A histidine in a loop, beside a patch of helical surface, is the most distinctive residue of this site on a CRM domain-containing protein. The binder is an antibody Fv with a heavy chain (HC) and a light chain (LC). All structures and binding effects here come from computational prediction, and none is measured.

Target: MLSREKKSLRQIAHHLDSVILVGDQGVTSGVELETERALKDHELIKVKISISDREARDLAAHALAATCHAEIVQRIGRVFVFYRENPKANPKLSNVKRFA

Starting Fv: VH: DVQLQESGPSLVKPSQTLSLTCSVTGDSISNSYLSWIRKFPGNRLEYMGYVRSSGYTYYNPSLKSRISITRDTSKNQYYLDLNSVTTEDTATYYCANGIGEYWGQGTLVTVSA VL: DIVLTQSPATLSVTPGNSVSLSCRASQSVGFNLHWYQQKSHESPRLLIKAMILRVSGIPSRFSGSGSGTDFTLSINSVETEDFGMYFCQQDTPKSNTFGGGTKLEIK

Modelled complex:
């Protein structure tokens, strides 16, 4: 993904609330299913990872993104911005389409 | 739980189209993607492609001119078409959800004159 | 395309000992590396996804690690039900390939 594309996505993400919470149990099957649904609907989402160890938090974020075929476009503290394009996403739900 | 089942012919003649169906029962498959994988004699696995619930497809470049993966969401069925087969397409064909949390039992397809 | 090279091709082990199986990618695949077991006459079984995530129901003696191009599946205290074929697979954008496999057999 080009830097210009990431910059546009980061600007949109600034206004988003976190919709996925990953707790101390890490990347569970429930978290994966919720993240998959959120990416399908919204394409661009914020994932908050409450794991206190930074290295463990980064590993969890990257593993979750990999399982969902998502790209991480930004990290701000414990919040990670995930992106996966869905050409058939509902325009009323897609954060990329409704805030474009 | 999710269950996957491959169905279709076990014998196909060279130059014909191999057509297989994956029937899915249970929940959650519609929220990710469905993969087709084949295993050749000699234990070599080849990833053939997938279709997402959005309709987005990925095809293995080596198969790109011959493969089509489609779905019917009303029937919860997924289809593999492989055109212009040769004896080198003889394999066990599997469908799997996503990365492979669930797999079908596989179906052996022999391509022979 | 991205080539995954698994080594060794065959690994003989006495039950109770620990082993490591190697998968090397021709270019970085990040965390997009998965491990499968396949026993004779069975479908493949996903063990580890996204390099490090053990799948529900997989024994804790299985673990994964790696560094983008070099990946390891570790099996602590191999049990008799662990013998069979092991495959790695990567699914980066625009590429999806399997390794050639490692046969784990009783010594």
């Amino acid at each position: 993904m080009l830097s210009r594309e990431k910059k546009s996505l980061r600007q949109i993400a600034h206004h988003l609330d976190s919709v996925i919470l990953v707790g101390d149990q890490g990347v569970t099957s429930g978290v994966e299913l919720e993240t998959e649904r959120a990416l399908k609907d919204h394409e661009l989402i914020k994932v908050k990872i409450s794991i206190s160890d930074r290295e463990a938090r980064d590993l969890a974020a990257h593993a979750l993104a990999a399982t969902c075929h998502a790209e991480i476009v930004q990290r701000i503290g414990r919040v990670f911005v995930f992106y996966r394009e869905n050409p058939k996403a509902n325009p009323k739900l897609s954060n990329v389409k409704r805030f474009a | 739980d999710v269950q996957l089942q491959e169905s279709g012919p076990s014998l196909v003649k060279p130059s014909q189209t191999l057509s297989l169906t994956c029937s899915v029962t249970g929940d959650s498959i519609s929220n990710s993607y469905l993969s087709w994988i084949r295993k050749f004699p000699g234990n070599r696995l080849e990833y053939m492609g997938y279709v997402r619930s959005s309709g987005y497809t990925y095809y293995n470049p080596s198969l790109k001119s011959r493969i089509s993966i489609t779905r019917d969401t009303s029937k919860n069925q997924y289809y593999l078409d492989l055109n212009s087969v040769t004896t080198e397409d003889t394999a066990t064909y599997y469908c799997a959800n996503g990365i492979g949390e669930y797999w079908g039992q596989g179906t052996l397809v022999t391509v022979s004159a | 395309d991205i080539v995954l090279t698994q080594s060794p091709a065959t690994l003989s082990v006495t039950p109770g000992n620990s082993v490591s199986l190697s998968c090397r990618a021709s270019q970085s695949v990040g965390f997009n590396l998965h491990w499968y077991q396949q026993k004779s006459h069975e479908s493949p079984r996903l063990l580890i996804k996204a390099m490090i995530l053990r799948v529900s129901g997989i024994p804790s003696r299985f673990s994964g690690s790696g560094s983008g191009t070099d990946f390891t599946l570790s099996i602590n205290s191999v049990e008799t039900e662990d013998f069979g074929m092991y495959f790695c697979q990567q699914d980066t954008p625009k590429s999806n390939t399997f390794g050639g496999g490692t046969k784990l057999e009783i010594k």

Numbering is sequential along each chain, and residues without an HC or LC tag belong to the target. At the start, that histidine, His69, hydrogen-bonds with HC Tyr33, HC Arg52 and LC Asp91. The LC covers Leu59, His62, Ala63 and Ala66, while Glu32 and Glu36 form salt bridges with the antibody. Each variant is compared with the parent, the best design so far.

What does LC Ile52Tyr do, where the isoleucine rests against Leu59 and Ala63? Predicted affinity is about unchanged, and the parent stays. Tyrosine keeps both contacts and hydrogen-bonds to the backbone of Leu59 and Ala60, perhaps gaining only as much as it costs to displace water.

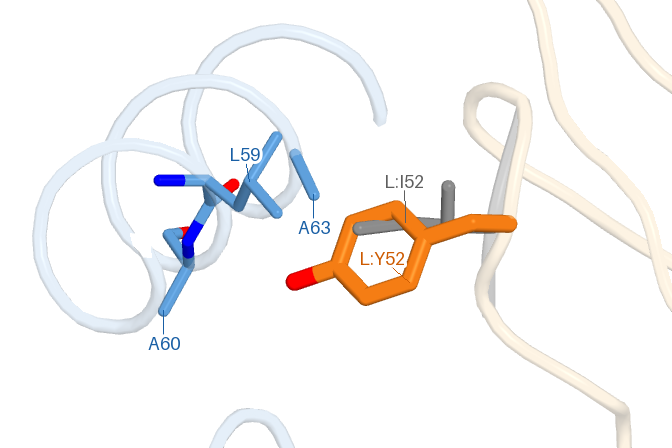
LC Ile52Tyr near Leu59, Ala60 and Ala63, with the old side chain gray, the new one orange and target residues blue. The close-ups each come from a single predicted structure, whose polar contacts are dashed; the text follows the consensus of the predictions, so the two can differ.

HC Tyr33 lies against His69 and hydrogen-bonds to it, so what follows from HC Tyr33Ser? The variant is predicted to bind more weakly. Serine makes no lasting contact, the pose shifts, and HC Arg52 loses its bonds to Glu36 and His69. Serine is probably too short to support this arrangement.

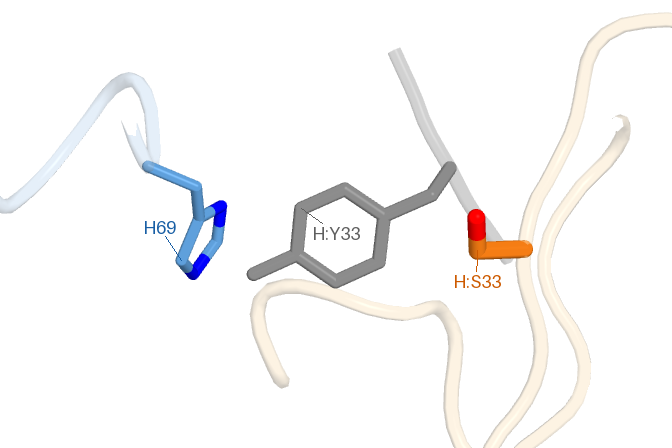
HC Tyr33Ser beside His69.

Does HC Asn31Ser matter, given that the asparagine only grazes Glu36? Predicted binding is much the same, and the edit is not kept. Serine has no steady partner, and HC Ser53 loses its hydrogen bond to Lys40, which suggests that bond contributes little.

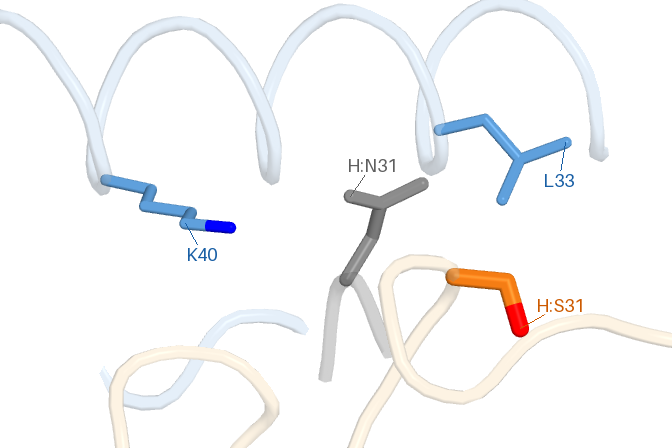
HC Asn31Ser with Leu33 and Lys40.

What about HC Tyr50Trp, which enlarges a ring that just brushes His69? Predicted affinity decreases. Tryptophan holds no consistent contact with the target, possibly because its bulk fits poorly beside the histidine.

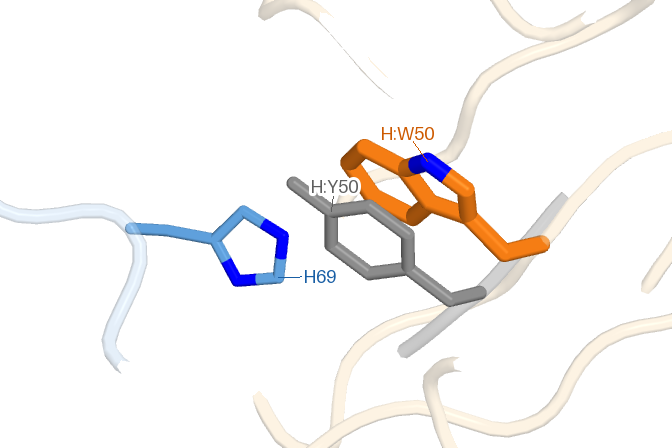
HC Tyr50Trp beside His69.

How does HC Tyr33Arg fare, replacing the ring that leans on His69 and bonds to it? Predicted affinity increases, and this variant becomes the parent. Arginine only skims His69, but LC Asp91 gains a backbone hydrogen bond to the histidine and LC Pro93 settles against it. Lost are the packing of LC Asp91 on His69 and LC Lys49 on Thr67, and the bond from HC Ser53 to Lys40. The benefit may be indirect, arising from rearrangement around His69.

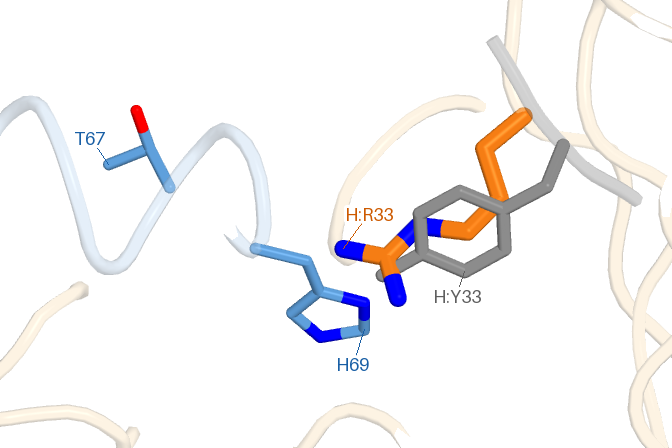
HC Tyr33Arg with Thr67 and His69.

LC Thr92 has only a glancing contact with His69, so what should LC Thr92Ala do? The variant is predicted to bind far more weakly. Alanine loses that contact, and gone too are the salt bridge from HC Arg52 to Glu36, the backbone bond between LC Asp91 and His69, and LC Asn32's packing against Ala66. Threonine may help shape its loop.

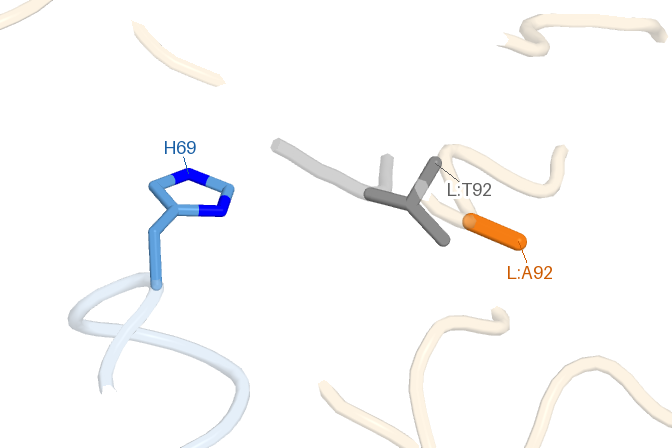
LC Thr92Ala beside His69.

What comes of HC Ser30Thr + LC Asn32Ala, where the serine brushes Lys40 and the asparagine presses against Ala66? The pair is predicted to bind more tightly, and both edits pass into the parent. Threonine has no steady contact and alanine scarcely reaches Ala66, so the contacts do not explain the gain, and neither edit can be credited alone.

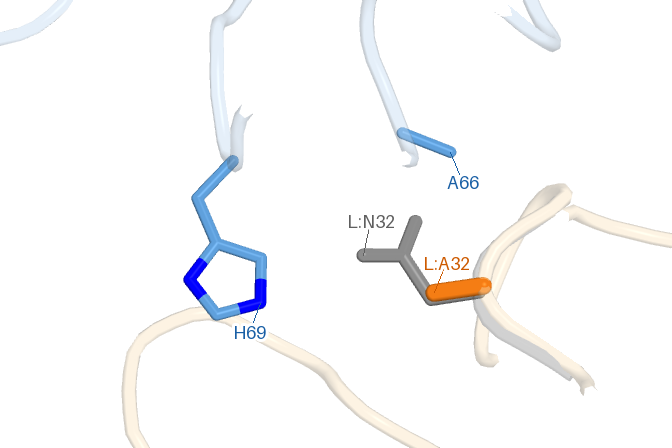
LC Asn32Ala with Ala66 and His69.

HC Ser54 sits at the fringe of Lys40, Asn86 and Lys88, and LC Pro93 rests on His69. What happens with HC Ser54Pro + LC Pro93Met? Predicted affinity decreases sharply. Yet the new proline meets Lys88, methionine contacts His69 and Arg84, and HC Asn31 and HC Ser53 bond to Lys40. Adding one proline and removing another may disturb the loops more than these contacts repay.

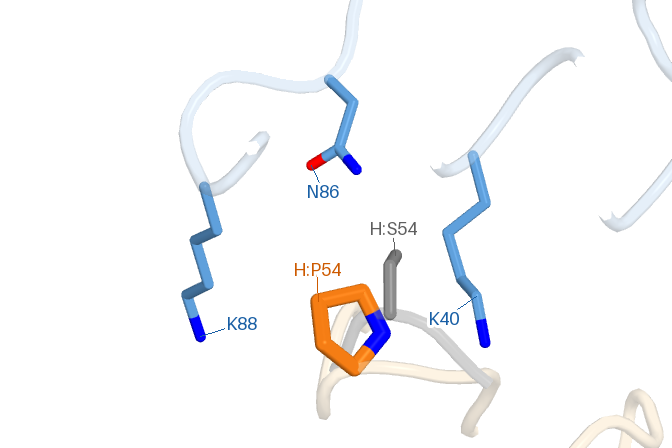
HC Ser54Pro with Lys40, Asn86 and Lys88.

And LC Ile52Leu + LC Thr92Asn, with the isoleucine on Leu59 and Ala63 and the threonine at the edge of His69? Weaker binding is predicted. Leucine retains only Leu59, while asparagine still grazes His69. The missing Ala63 contact or the missing threonine could be responsible.

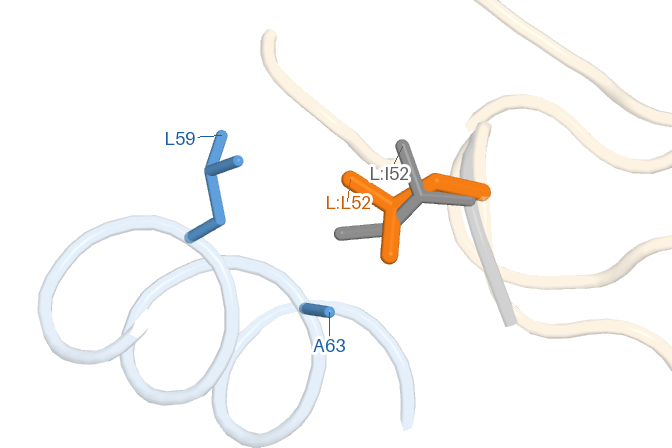
LC Ile52Leu with Leu59 and Ala63.

Both LC Asp91 and LC Pro93 lie against His69, the aspartate also hydrogen-bonding to it. Where does LC Asp91Asn + LC Pro93Glu lead? To a large decrease in predicted affinity. The antibody can no longer be placed reliably, so new contacts are unknown. Moving the negative charge along the loop may upset recognition of the histidine.

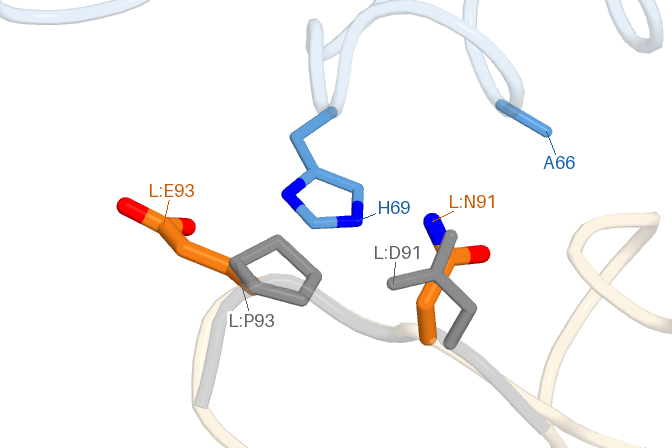
LC Asp91Asn + LC Pro93Glu, laid onto the parent's pose, with Ala66 and His69.

What of HC Arg33Leu, when the arginine only lightly touches Thr67 and His69? This variant is expected to bind much more weakly. Leucine finds no steady partner, the pose shifts, and HC Arg52 loses its bonds to Glu36 and His69, as happens with serine here. The position seems to suit a long side chain with a polar tip.

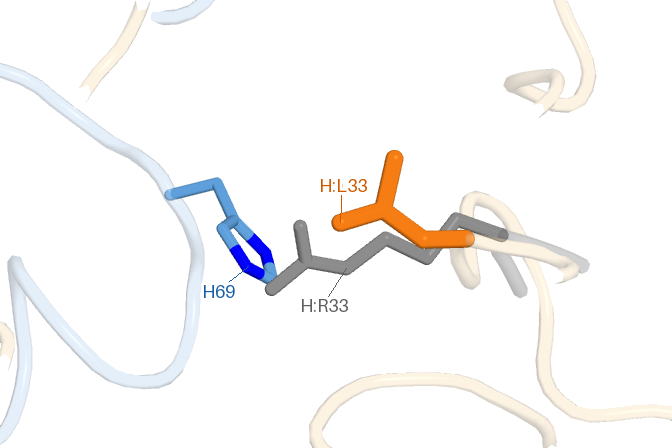
HC Arg33Leu beside His69, with the parent laid onto the new pose.

How does HC Ser54Arg play out, at a serine just within reach of Lys40, Asn86 and Lys88? Predicted affinity decreases steeply. Arginine merely brushes Lys88, and gains elsewhere, including a bond from HC Arg33 to His69, do not compensate. A positive charge near these lysines is plausibly repelled.

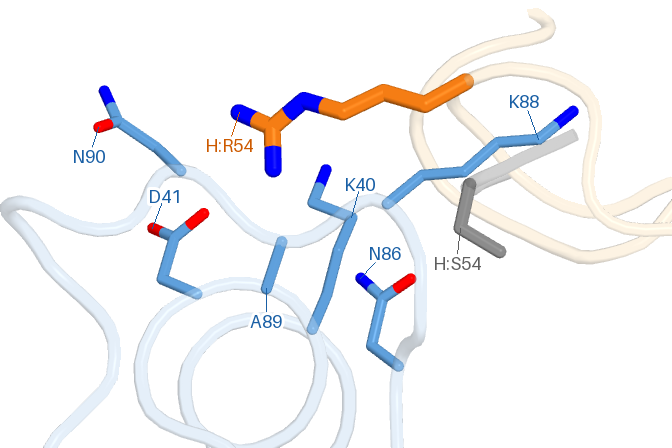
HC Ser54Arg with nearby residues including Lys40, Asn86 and Lys88.

LC Phe31 covers Leu59, His62 and Ala63, while LC Asp91 bonds to His69. What results from LC Phe31Leu + LC Asp91Pro? Binding is predicted to be far weaker, with no dependable docking arrangement. Leucine offers less surface than the ring, and proline lacks aspartate's bonding side chain, so either could contribute.

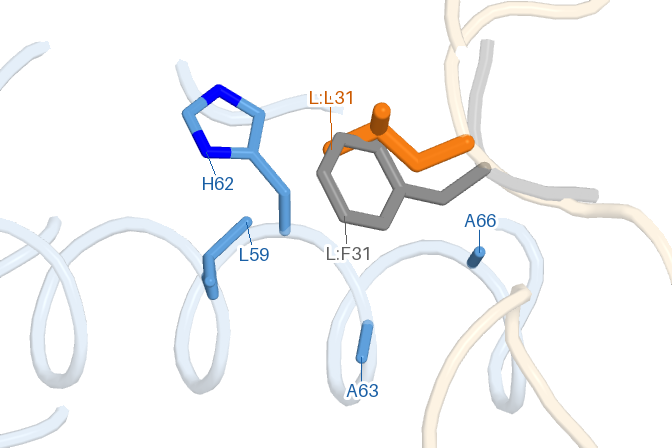
LC Phe31Leu, laid onto the parent's pose, with Leu59, His62, Ala63 and Ala66.

What if LC Phe31Asn + LC Lys49Gln replaces that same ring along with the lysine paired with Glu32? Predicted affinity decreases greatly, and the antibody's placement is uncertain. Losing hydrophobic cover and a salt bridge together is a likely cause, though their shares cannot be separated.

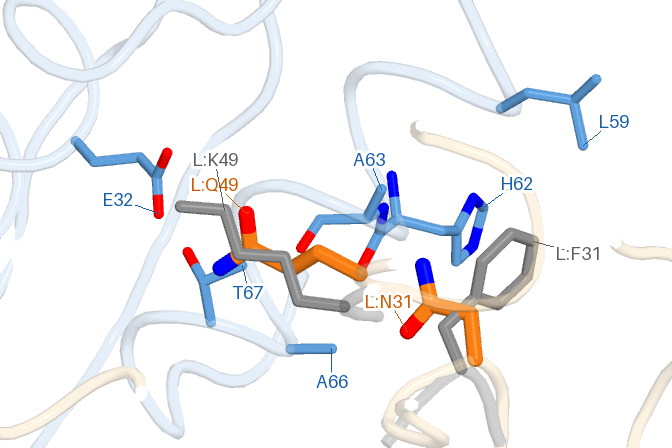
LC Phe31Asn + LC Lys49Gln, laid onto the parent's pose, near Glu32, Leu59, His62 and Ala63.

HC Arg52 bridges to Glu36 and bonds to His69, close to the like-charged Arg84, while LC Thr92 skims His69. Which way does HC Arg52Ser + LC Thr92Arg go? It is predicted to bind more weakly. Serine has no lasting contact and the new arginine hardly meets His69. HC Arg33 gains bonds to His69 and the Thr67 backbone, and HC Thr30 to Lys40, perhaps partly offsetting the lost salt bridge.

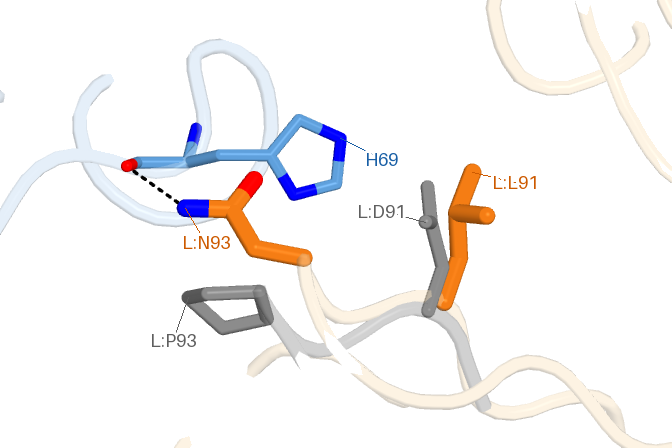
LC Asp91Leu + LC Pro93Asn beside His69.

That comparison has a companion, made from the same parent just before it: what does LC Asp91Leu + LC Pro93Asn do to the aspartate and proline that hold His69? Predicted affinity decreases markedly, and no trustworthy pose emerges. Leucine cannot supply aspartate's side-chain hydrogen bond, and losing proline may loosen the loop.

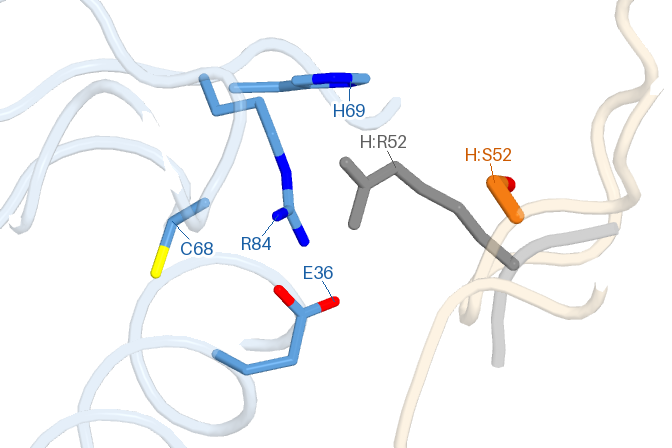
HC Arg52Ser with Glu36, Cys68, His69 and Arg84.

What does HC Ser53Tyr bring, where serine makes faint contact with Glu36 and Lys40? Predicted affinity decreases. Tyrosine hydrogen-bonds to Glu36 and Arg84 and lies along Lys40, so the contacts alone do not account for the loss.

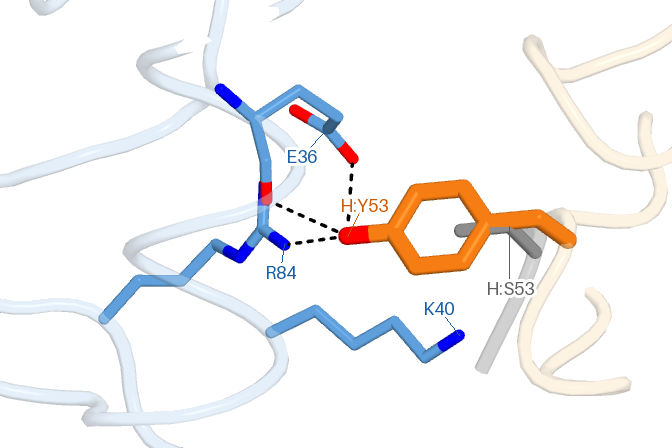
HC Ser53Tyr with Glu36, Lys40 and Arg84.

And LC Thr92Ser, which removes a methyl group from the residue grazing His69? The variant is predicted to bind more weakly. Serine still grazes His69, and HC Arg52 now presses against Arg84. Alanine's larger penalty, though in an earlier parent, suggests that both hydroxyl and methyl help.

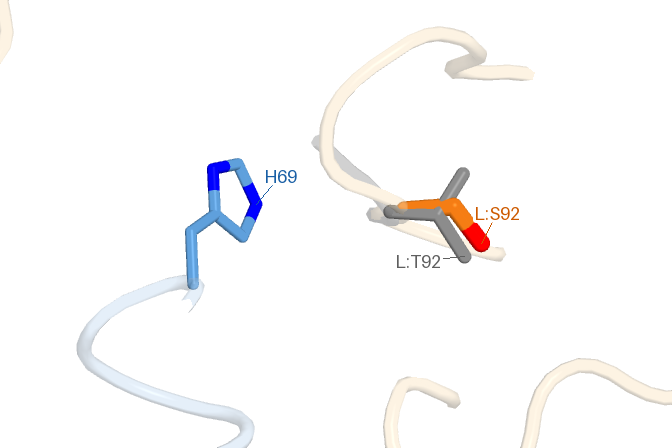
LC Thr92Ser beside His69.

The best design carries HC Ser30Thr + HC Tyr33Arg + LC Asn32Ala and is predicted to bind far more tightly than the start, with a confidently modelled interface.

Final Fv: VH: DVQLQESGPSLVKPSQTLSLTCSVTGDSITNSRLSWIRKFPGNRLEYMGYVRSSGYTYYNPSLKSRISITRDTSKNQYYLDLNSVTTEDTATYYCANGIGEYWGQGTLVTVSA VL: DIVLTQSPATLSVTPGNSVSLSCRASQSVGFALHWYQQKSHESPRLLIKAMILRVSGIPSRFSGSGSGTDFTLSINSVETEDFGMYFCQQDTPKSNTFGGGTKLEIK

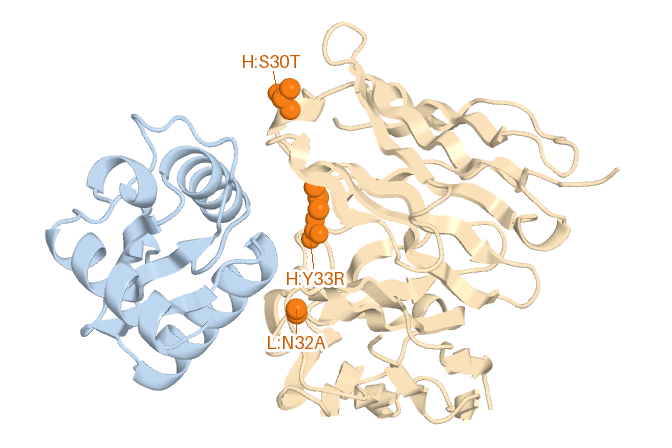
The final complex, with the target pale blue, the binder pale orange and changed side chains as orange spheres.

What, then, does this target want? The predictions favor surrounding His69 with hydrogen bonds from HC Arg52 and LC Asp91 and with the rings of HC Tyr50 and LC Pro93. They favor positive partners for the glutamates, HC Arg52 for Glu36 and LC Lys49 for Glu32. The helical surface takes hydrophobic side chains: LC Phe31, LC Ala50, LC Ile52 and LC Leu53 around Ala63, and HC Ile99 on Thr67. Several of these roles rest only on modelled contacts or paired edits.

Lightly touching positions matter too, with arginine preferred at HC 33 and threonine at LC 92. The predictions disfavor short or purely hydrophobic side chains at HC 33, extra bulk at HC 50 and HC 53, arginine at HC 54 near the target's lysines, and replacing LC Asp91 and LC Pro93 together. Above all, they favor preserving the network around His69 over adding contacts at the rim.